# Fitting a nanobody to a bacterial DUF1330 protein

How does a binder grip a surface where acids, bases and hydrophobic groups lie side by side? This site on a bacterial DUF1330 domain-containing protein mixes all three across helix, strand and loop. A nanobody must cover the greasy parts while compensating any polar group that it cuts off from water.

The target sequence is: MPAYWMARARINDPVEYKKYTDLVPDIIADHGGKVLARGGDYEIMEGPDHFHRFVVIEFPTLEAGVNCFKSDEYQKAAAHRRANGAGEVQTVVVESGDATV

The starting nanobody is: QVQLVESGGGLVQAGGSLRLSCAASGFTFSDYNMAWFRRAPGKEREFVAAINWRGRRTYYADSVKGRFTISRDHAKNTVSLQMNSLRPEDTAVYYCAAIDREFGFSRKEDTYAYWGQGTRVTVSA

Structure prediction before any mutation:
């Protein structure tokens, strides 16, 4: 079943964060990720007005998205966004479908 | 070194028009989304308009929609803001800003890596 990588971010240091975003598209593609939303306009309907970058990526399976995140290549890239608080990020990978039924 | 230089500010009567220009150098222009922000006296800097690296997507603050038009010229490495139907509340220093195209659109000034020095616009009643 497909799964969705959903992330929200605040970029505190755009120069350092760019080192991460320069590397990530190829890493995502290598793990079968397909970008559904990235960089578009958004409205925060409720909750904190802190994050200003939102990303949705579809992966072929939950494992594919999780393995992408845990991969050495992704984690090396992510070090750039973690360095000195350059980015504040929440990432979740969630299985598609309605598990309440 | 990256430079963004605004021009075209000045004094204009309400209902008038101005065209701002921002000349960009020191980076590959097509790698960046461009935006205009403004700061009125005693206020925080606020988003005005943005245009993506290809020029196909534009975004505007609600207060300027229908009156302002952002555009970019890849041959001249410039971004422009055509301001029509100006009002006294448009009085501000206008700043050009650049963000990497991979970051996409943002209304938050903190996300923009490069800034110009600003150009002053005064709209008299």
């Amino acid at each position: 079943m497909p799964a969705y990588w959903m992330a929200r971010a605040r970029i505190n240091d755009p120069v350092e964060y760019k080192k991460y975003t320069d590397l990530v598209p190829d890493i995502i593609a290598d793990h079968g990720g397909k970008v559904l939303a990235r960089g578009g306009d958004y409205e925060i309907m409720e909750g904190p007005d802190h994050f200003h970058r939102f990303v949705v990526i579809e992966f072929p399976t939950l494992e594919a998205g999780v393995n992408c995140f845990k991969s050495d290549e992704y984690q090396k890239a992510a070090a750039h966004r973690r360095a000195n608080g350059a980015g504040e990020v929440q990432t979740v990978v969630v299985e598609s479908g309605d598990a309440t039924v | 070194q990256v430079q963004l230089v605004e021009s075209g500010g000045g004094l204009v009567q309400a209902g008038g028009s101005l065209r701002l220009s921002c000349a960009a150098s020191g980076f590959t222009f097509s790698d960046y989304n461009m935006a205009w922000f403004r700061r009125a006296p005693g206020k925080e800097r606020e988003f005005v308009a943005a245009i993506n690296w290809r020029g196909r997507r534009t975004y505007y603050a609600d207060s300027v929609k229908g009156r302002f038009t952002i555009s970019r010229d890849h041959a001249k490495n410039t971004v422009s803001l055509q301001m029509n139907s100006l009002r006294p509340e448009d009085t501000a220093v206008y700043y050009c800003a650049a963000i990497d195209r991979e970051f996409g659109f943002s209304r938050k000034e903190d996300t923009y890596a490069y800034w110009g020095q600003g150009t002053r616009v005064t709209v008299s009643a």

Every structure and outcome here is computed, not measured. Each step edits the incumbent, the best design so far. Residues are numbered sequentially along each chain, not by an antibody scheme.

## 1. Y59E+D100G+R107L+Y112F

What happens when Y59E+D100G+R107L+Y112F alters the binding loops CDR2 and CDR3 together? The predicted effect is negative, so the start remains the incumbent. Neither design is placed reliably on the target, which leaves no contacts to explain the loss.

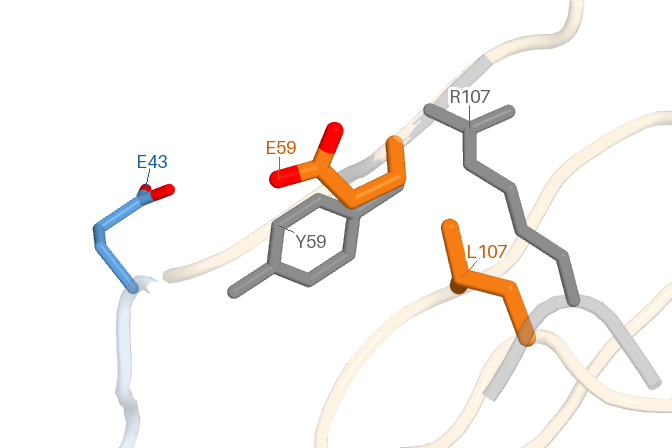
Y59E and R107L near target E43, with the old binder laid onto the new pose, old side chains gray, new ones orange and target residues blue. Throughout, dashed lines are the polar contacts of just the one model drawn; only those that persist from model to model count as bonds in the text.

## 2. S106H

Does S106H, putting a ring in place of a small CDR3 hydroxyl, make a difference? Predicted binding is essentially unchanged, and serine stays. The nanobody's placement is uncertain with either residue.

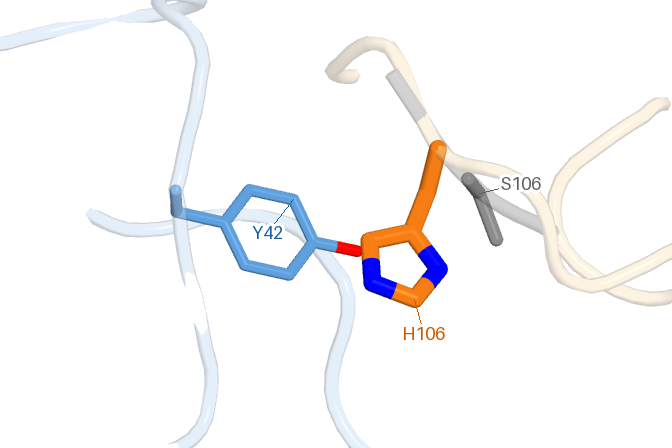
S106H beside target Y42, with the old binder laid onto the new pose.

## 3. T111I

What about T111I, which makes CDR3 more hydrophobic? The predicted effect is neutral, and the edit is set aside. Isoleucine rests against target H52 in the model, but that contact brings no evident advantage.

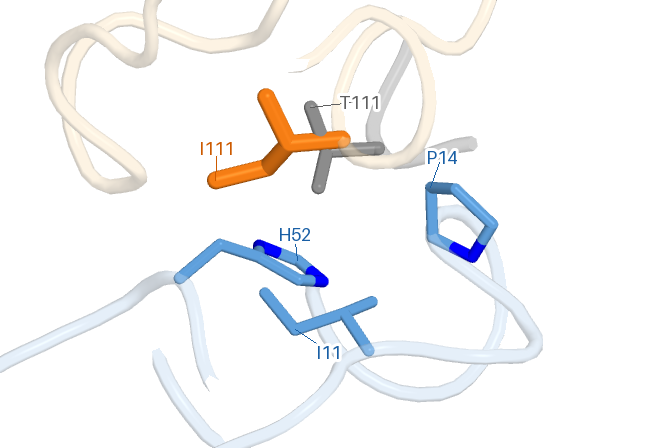
T111I with target I11, P14 and H52.

## 4. K108Y

How does CDR3 respond when K108Y trades a positive charge for an aromatic ring? The edit is predicted to strengthen binding greatly, and this design becomes the incumbent. The previously unsettled nanobody takes a defined position, with Y108 against target R10 and H50. Either the ring's contacts or relief from repulsion between lysine and R10 could be responsible.

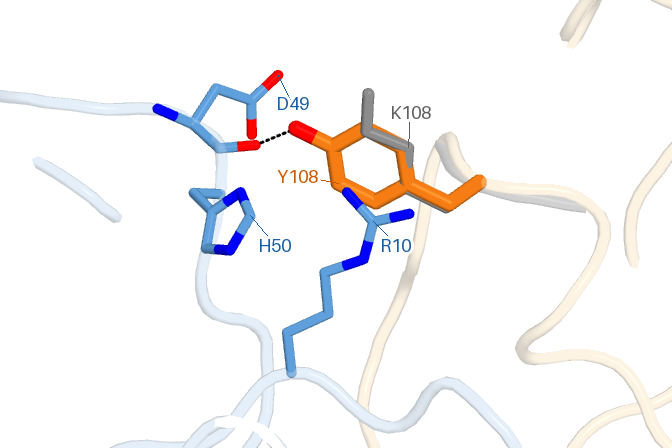
K108Y with target R10, D49 and H50, the old binder laid onto the new pose.

## 5. D100E+E102Y+R107E+D110F

What follows when D100E+E102Y+R107E+D110F rearranges the charges of CDR3? The predicted effect is strongly negative, and the incumbent stands.

Before the edits, binder D100, E102, R107 and D110 form salt bridges with target K18, R53, D49 and R10, respectively. Afterward, no dependable arrangement remains. Facing D49 with another acid is a plausible cause, but the step isolates none of its edits.

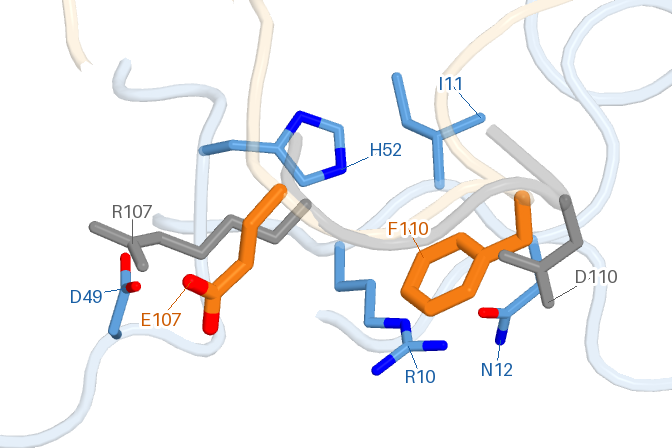
D110F and R107E with target R10, I11, N12, D49 and H52, the variant laid onto the earlier design's pose.

## 6. F105I

What does F105I do by exchanging a CDR3 ring for a branched chain? It is predicted to strengthen binding and is carried forward. Both residues hydrogen-bond to target Y42 through their backbone, so the contacts leave the gain unexplained.

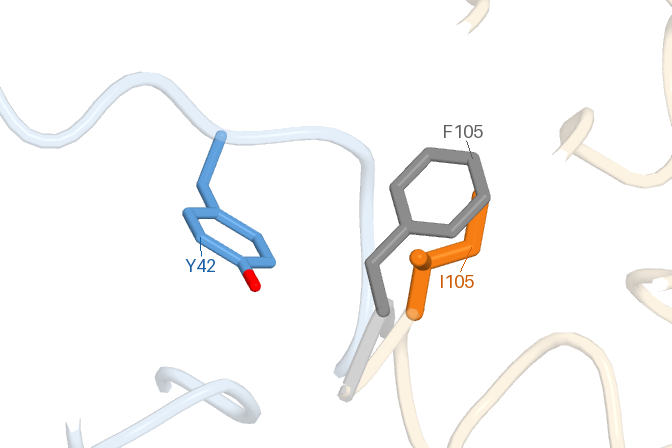
F105I beside target Y42.

## 7. E102L

How does E102L fare, replacing a CDR3 acid with a hydrocarbon? It is predicted to weaken binding sharply, so glutamate stays.

In the incumbent, the backbone of E102 hydrogen-bonds to target R53, whereas the leucine variant has no reliable placement. Leucine could offer the same backbone bond, which suggests that the charge matters. The salt bridge to R53 in the previous incumbent supports that reading.

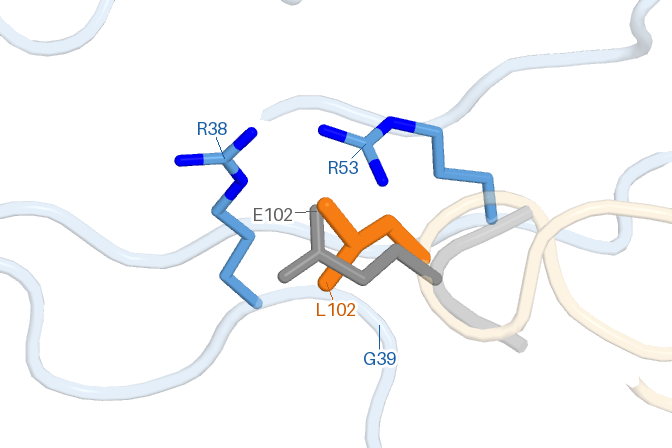
E102L with target R38, G39 and R53.

## 8. R101E

What if R101E reverses the charge next door? The predicted effect is negative, and arginine is retained. Either residue only grazes target G39, and binder T111 even gains a hydrogen bond to target H52. These contacts do not account for the decline.

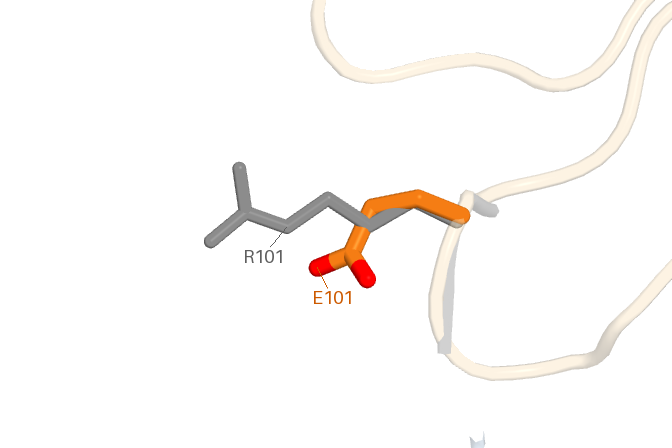
R101E, with no target residue close enough to draw.

## 9. D110K

And the opposite reversal, D110K, farther along CDR3? This edit is predicted to strengthen binding and joins the incumbent. Both residues lie against target N12, and the aspartate's earlier salt bridge to target R10 is already absent before the edit. An acid seems unnecessary here, though the contacts do not show why lysine does better.

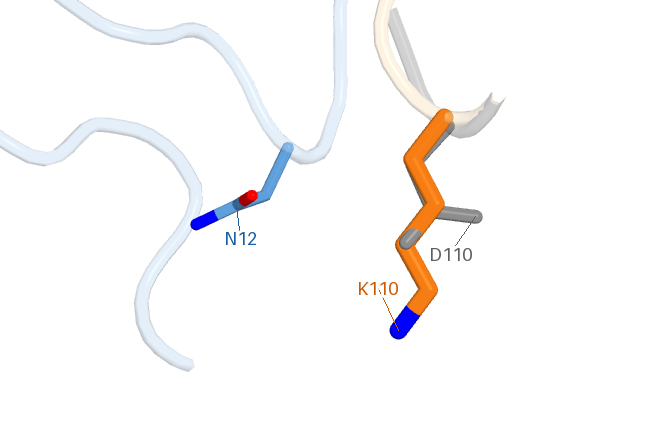
D110K beside target N12.

## 10. R56N+K110L+T111S+A113L

What comes of R56N+K110L+T111S+A113L, spanning CDR2 and CDR3? The predicted effect is positive, and all four edits are kept.

N56 brushes target D41, where arginine had no lasting contact. L110 and L113 preserve contacts with target N12 and P14, respectively. Like threonine, S111 sits against target I11 and hydrogen-bonds to its backbone, while its contact with target H52 is a hydrogen bond instead of packing. Binder G104 also gains a backbone-to-backbone bond with target G39. No single edit can be credited.

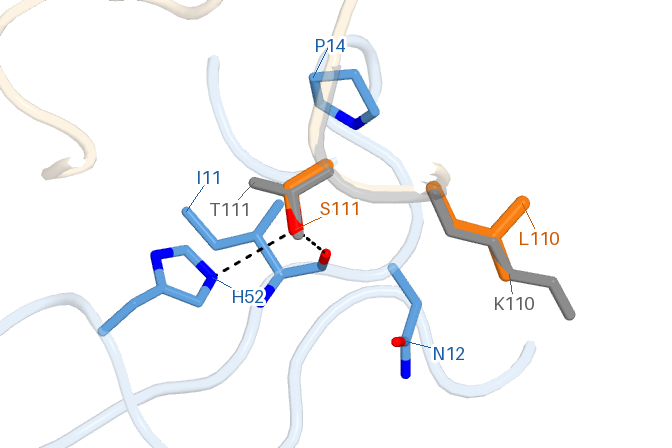
T111S and K110L with target I11, N12, P14 and H52.

## 11. Y112I

How much does Y112I, removing another CDR3 ring, change matters? Its predicted effect is large and negative, so tyrosine remains.

Both residues merely skim target P14, yet the nanobody shifts. Binder N52 and R57 lose hold of target D41, and binder D100 approaches the like-charged target D22. New contacts, binder Y59 with D41 and a salt bridge from binder E102 to target R38, apparently fail to compensate. Tyrosine may therefore support the loop's shape.

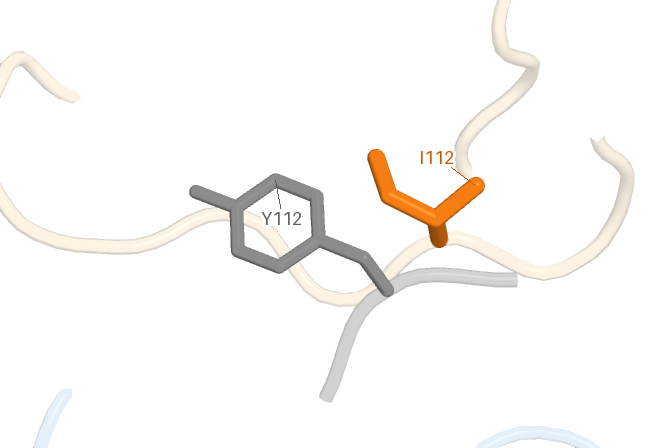
Y112I, with no target residue near enough to show.

## 12. F103W

What happens when F103W enlarges a ring in CDR3? The edit is predicted to weaken binding severely and is dropped.

F103 nestles among target I11, P14, Y17 and K18, with its backbone hydrogen-bonded to target H52. Tryptophan keeps all of this and also reaches target R53. The extra bulk may fit poorly, a reminder that touching more need not mean fitting better.

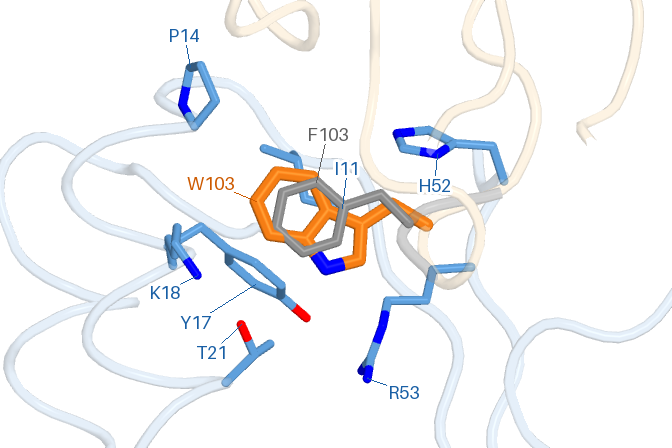
F103W among target I11, P14, Y17, K18, T21, H52 and R53.

## 13. Y108A

What does trimming a CDR3 tyrosine to a methyl group with Y108A do? Predicted binding holds about level, and the incumbent keeps Y108. Tyrosine leans on target R10, while alanine hardly reaches it. The gain in step 4 may thus owe more to removing lysine than to adding a ring.

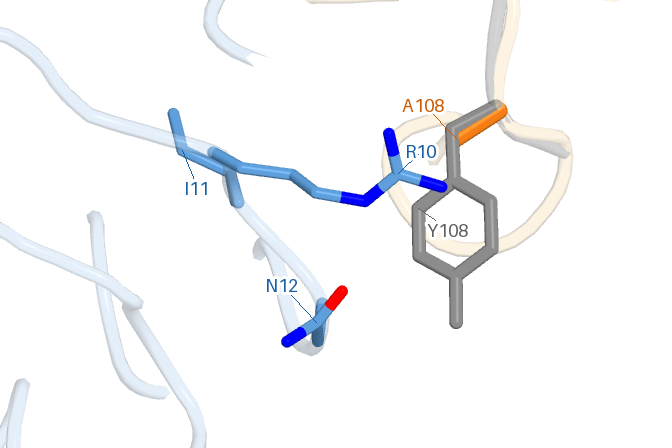
Y108A with target R10, I11 and N12.

## 14. S111I

How does isoleucine fare when S111I brings it into the present CDR3? The predicted effect is strongly negative, and serine stays.

Isoleucine touches target I11 and H52 but loses serine's hydrogen bonds to them. Binder Y59, G104 and L110 also lose contacts, although binder Y108 gains a hydrogen bond to target N12. The hydroxyl appears to anchor the loop. Isoleucine may have been harmless in step 3 because that incumbent had no settled interface to disturb.

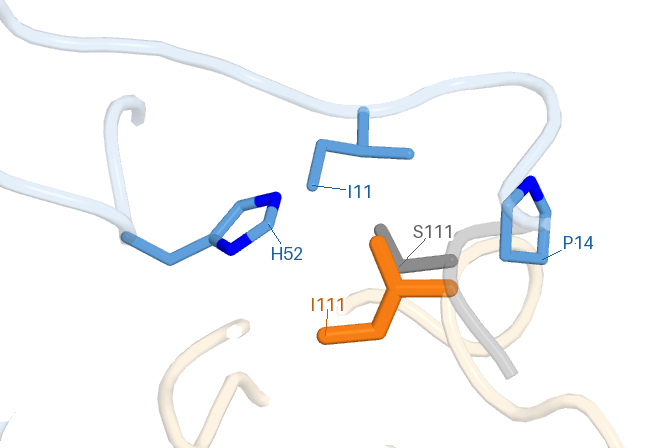
S111I with target I11, P14 and H52.

## 15. Y108D

What does an acid do in CDR3 when introduced by Y108D? The predicted effect is negligible, leaving the incumbent in place. Aspartate keeps the contact with target R10 and adds a salt bridge, perhaps offset by the cost of shedding water. Tyrosine, alanine and aspartate perform alike, which fits the idea that avoiding lysine matters most here.

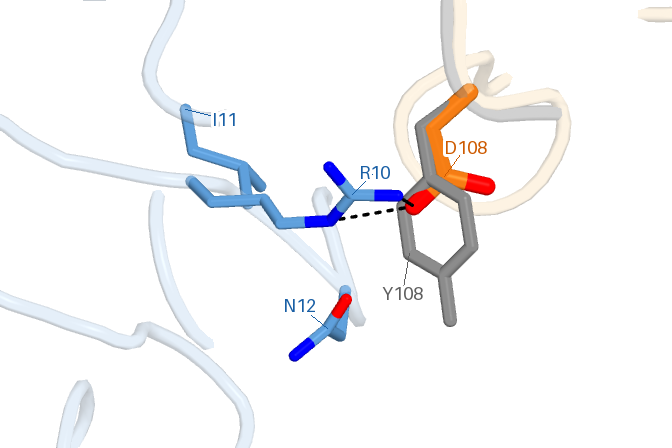
Y108D with target R10, I11 and N12.

## 16. F103I

What if F103I gives this CDR3 position a smaller, branched side chain? The edit is predicted to weaken binding greatly, so phenylalanine is retained.

Isoleucine keeps target I11 and Y17 but exchanges P14 and K18 for T21, and its backbone bond moves from target H52 to R53. The nanobody shifts, pulling its N52 and R57 off target D41 and bringing its D100 near target D22, despite new contacts from binder Y59 and I105. With both larger and smaller replacements disfavored, phenylalanine's shape seems to matter.

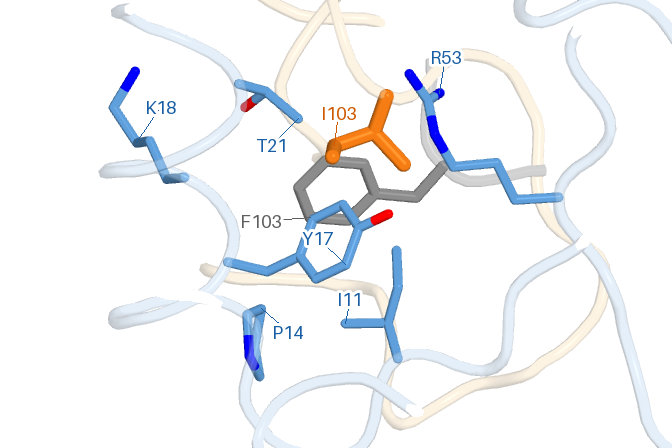
F103I among target I11, P14, Y17, K18, T21 and R53.

## What this target asks of a binder

The best design overall comes from step 10 and carries R56N+F105I+K108Y+D110L+T111S+A113L. It is predicted to bind far more strongly than the start, with a confidently modelled interface.

Its sequence is: QVQLVESGGGLVQAGGSLRLSCAASGFTFSDYNMAWFRRAPGKEREFVAAINWRGNRTYYADSVKGRFTISRDHAKNTVSLQMNSLRPEDTAVYYCAAIDREFGISRYELSYLYWGQGTRVTVSA

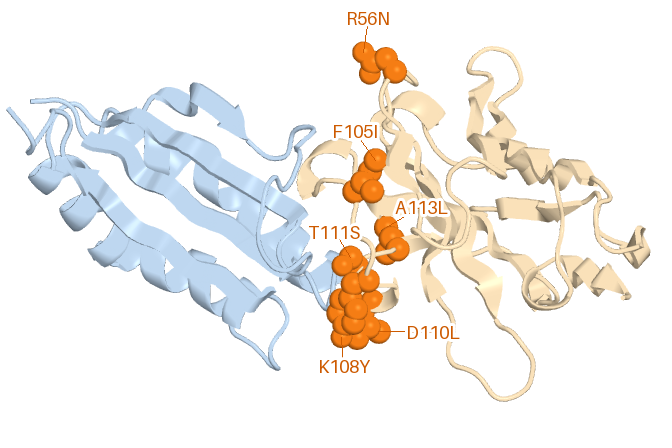
The whole final complex, with the target pale blue, the binder pale orange and side chains that differ from the start as orange spheres.

The predictions favor an interface carried mainly by CDR3. They call for phenylalanine at 103 against target I11, P14, Y17 and K18, a small hydroxyl side chain at 111 to bond with target I11 and H52, and glutamate at 102 near target R53. Isoleucine is preferred to phenylalanine at 105, and R101 and Y112 are worth keeping despite their slight contact.

Other features belong to the best model without being tested singly. Binder R107 pairs with target D49, and leucines at 110 and 113 cover target N12 and P14. In CDR2, N52 and R57 hold target D41, while Y59 bonds to the backbone of target Y42.

The predictions argue against lysine at the otherwise tolerant position 108, aspartate at 110, resizing the ring at 103, and replacing the polar groups at 102 or 111 with hydrocarbon.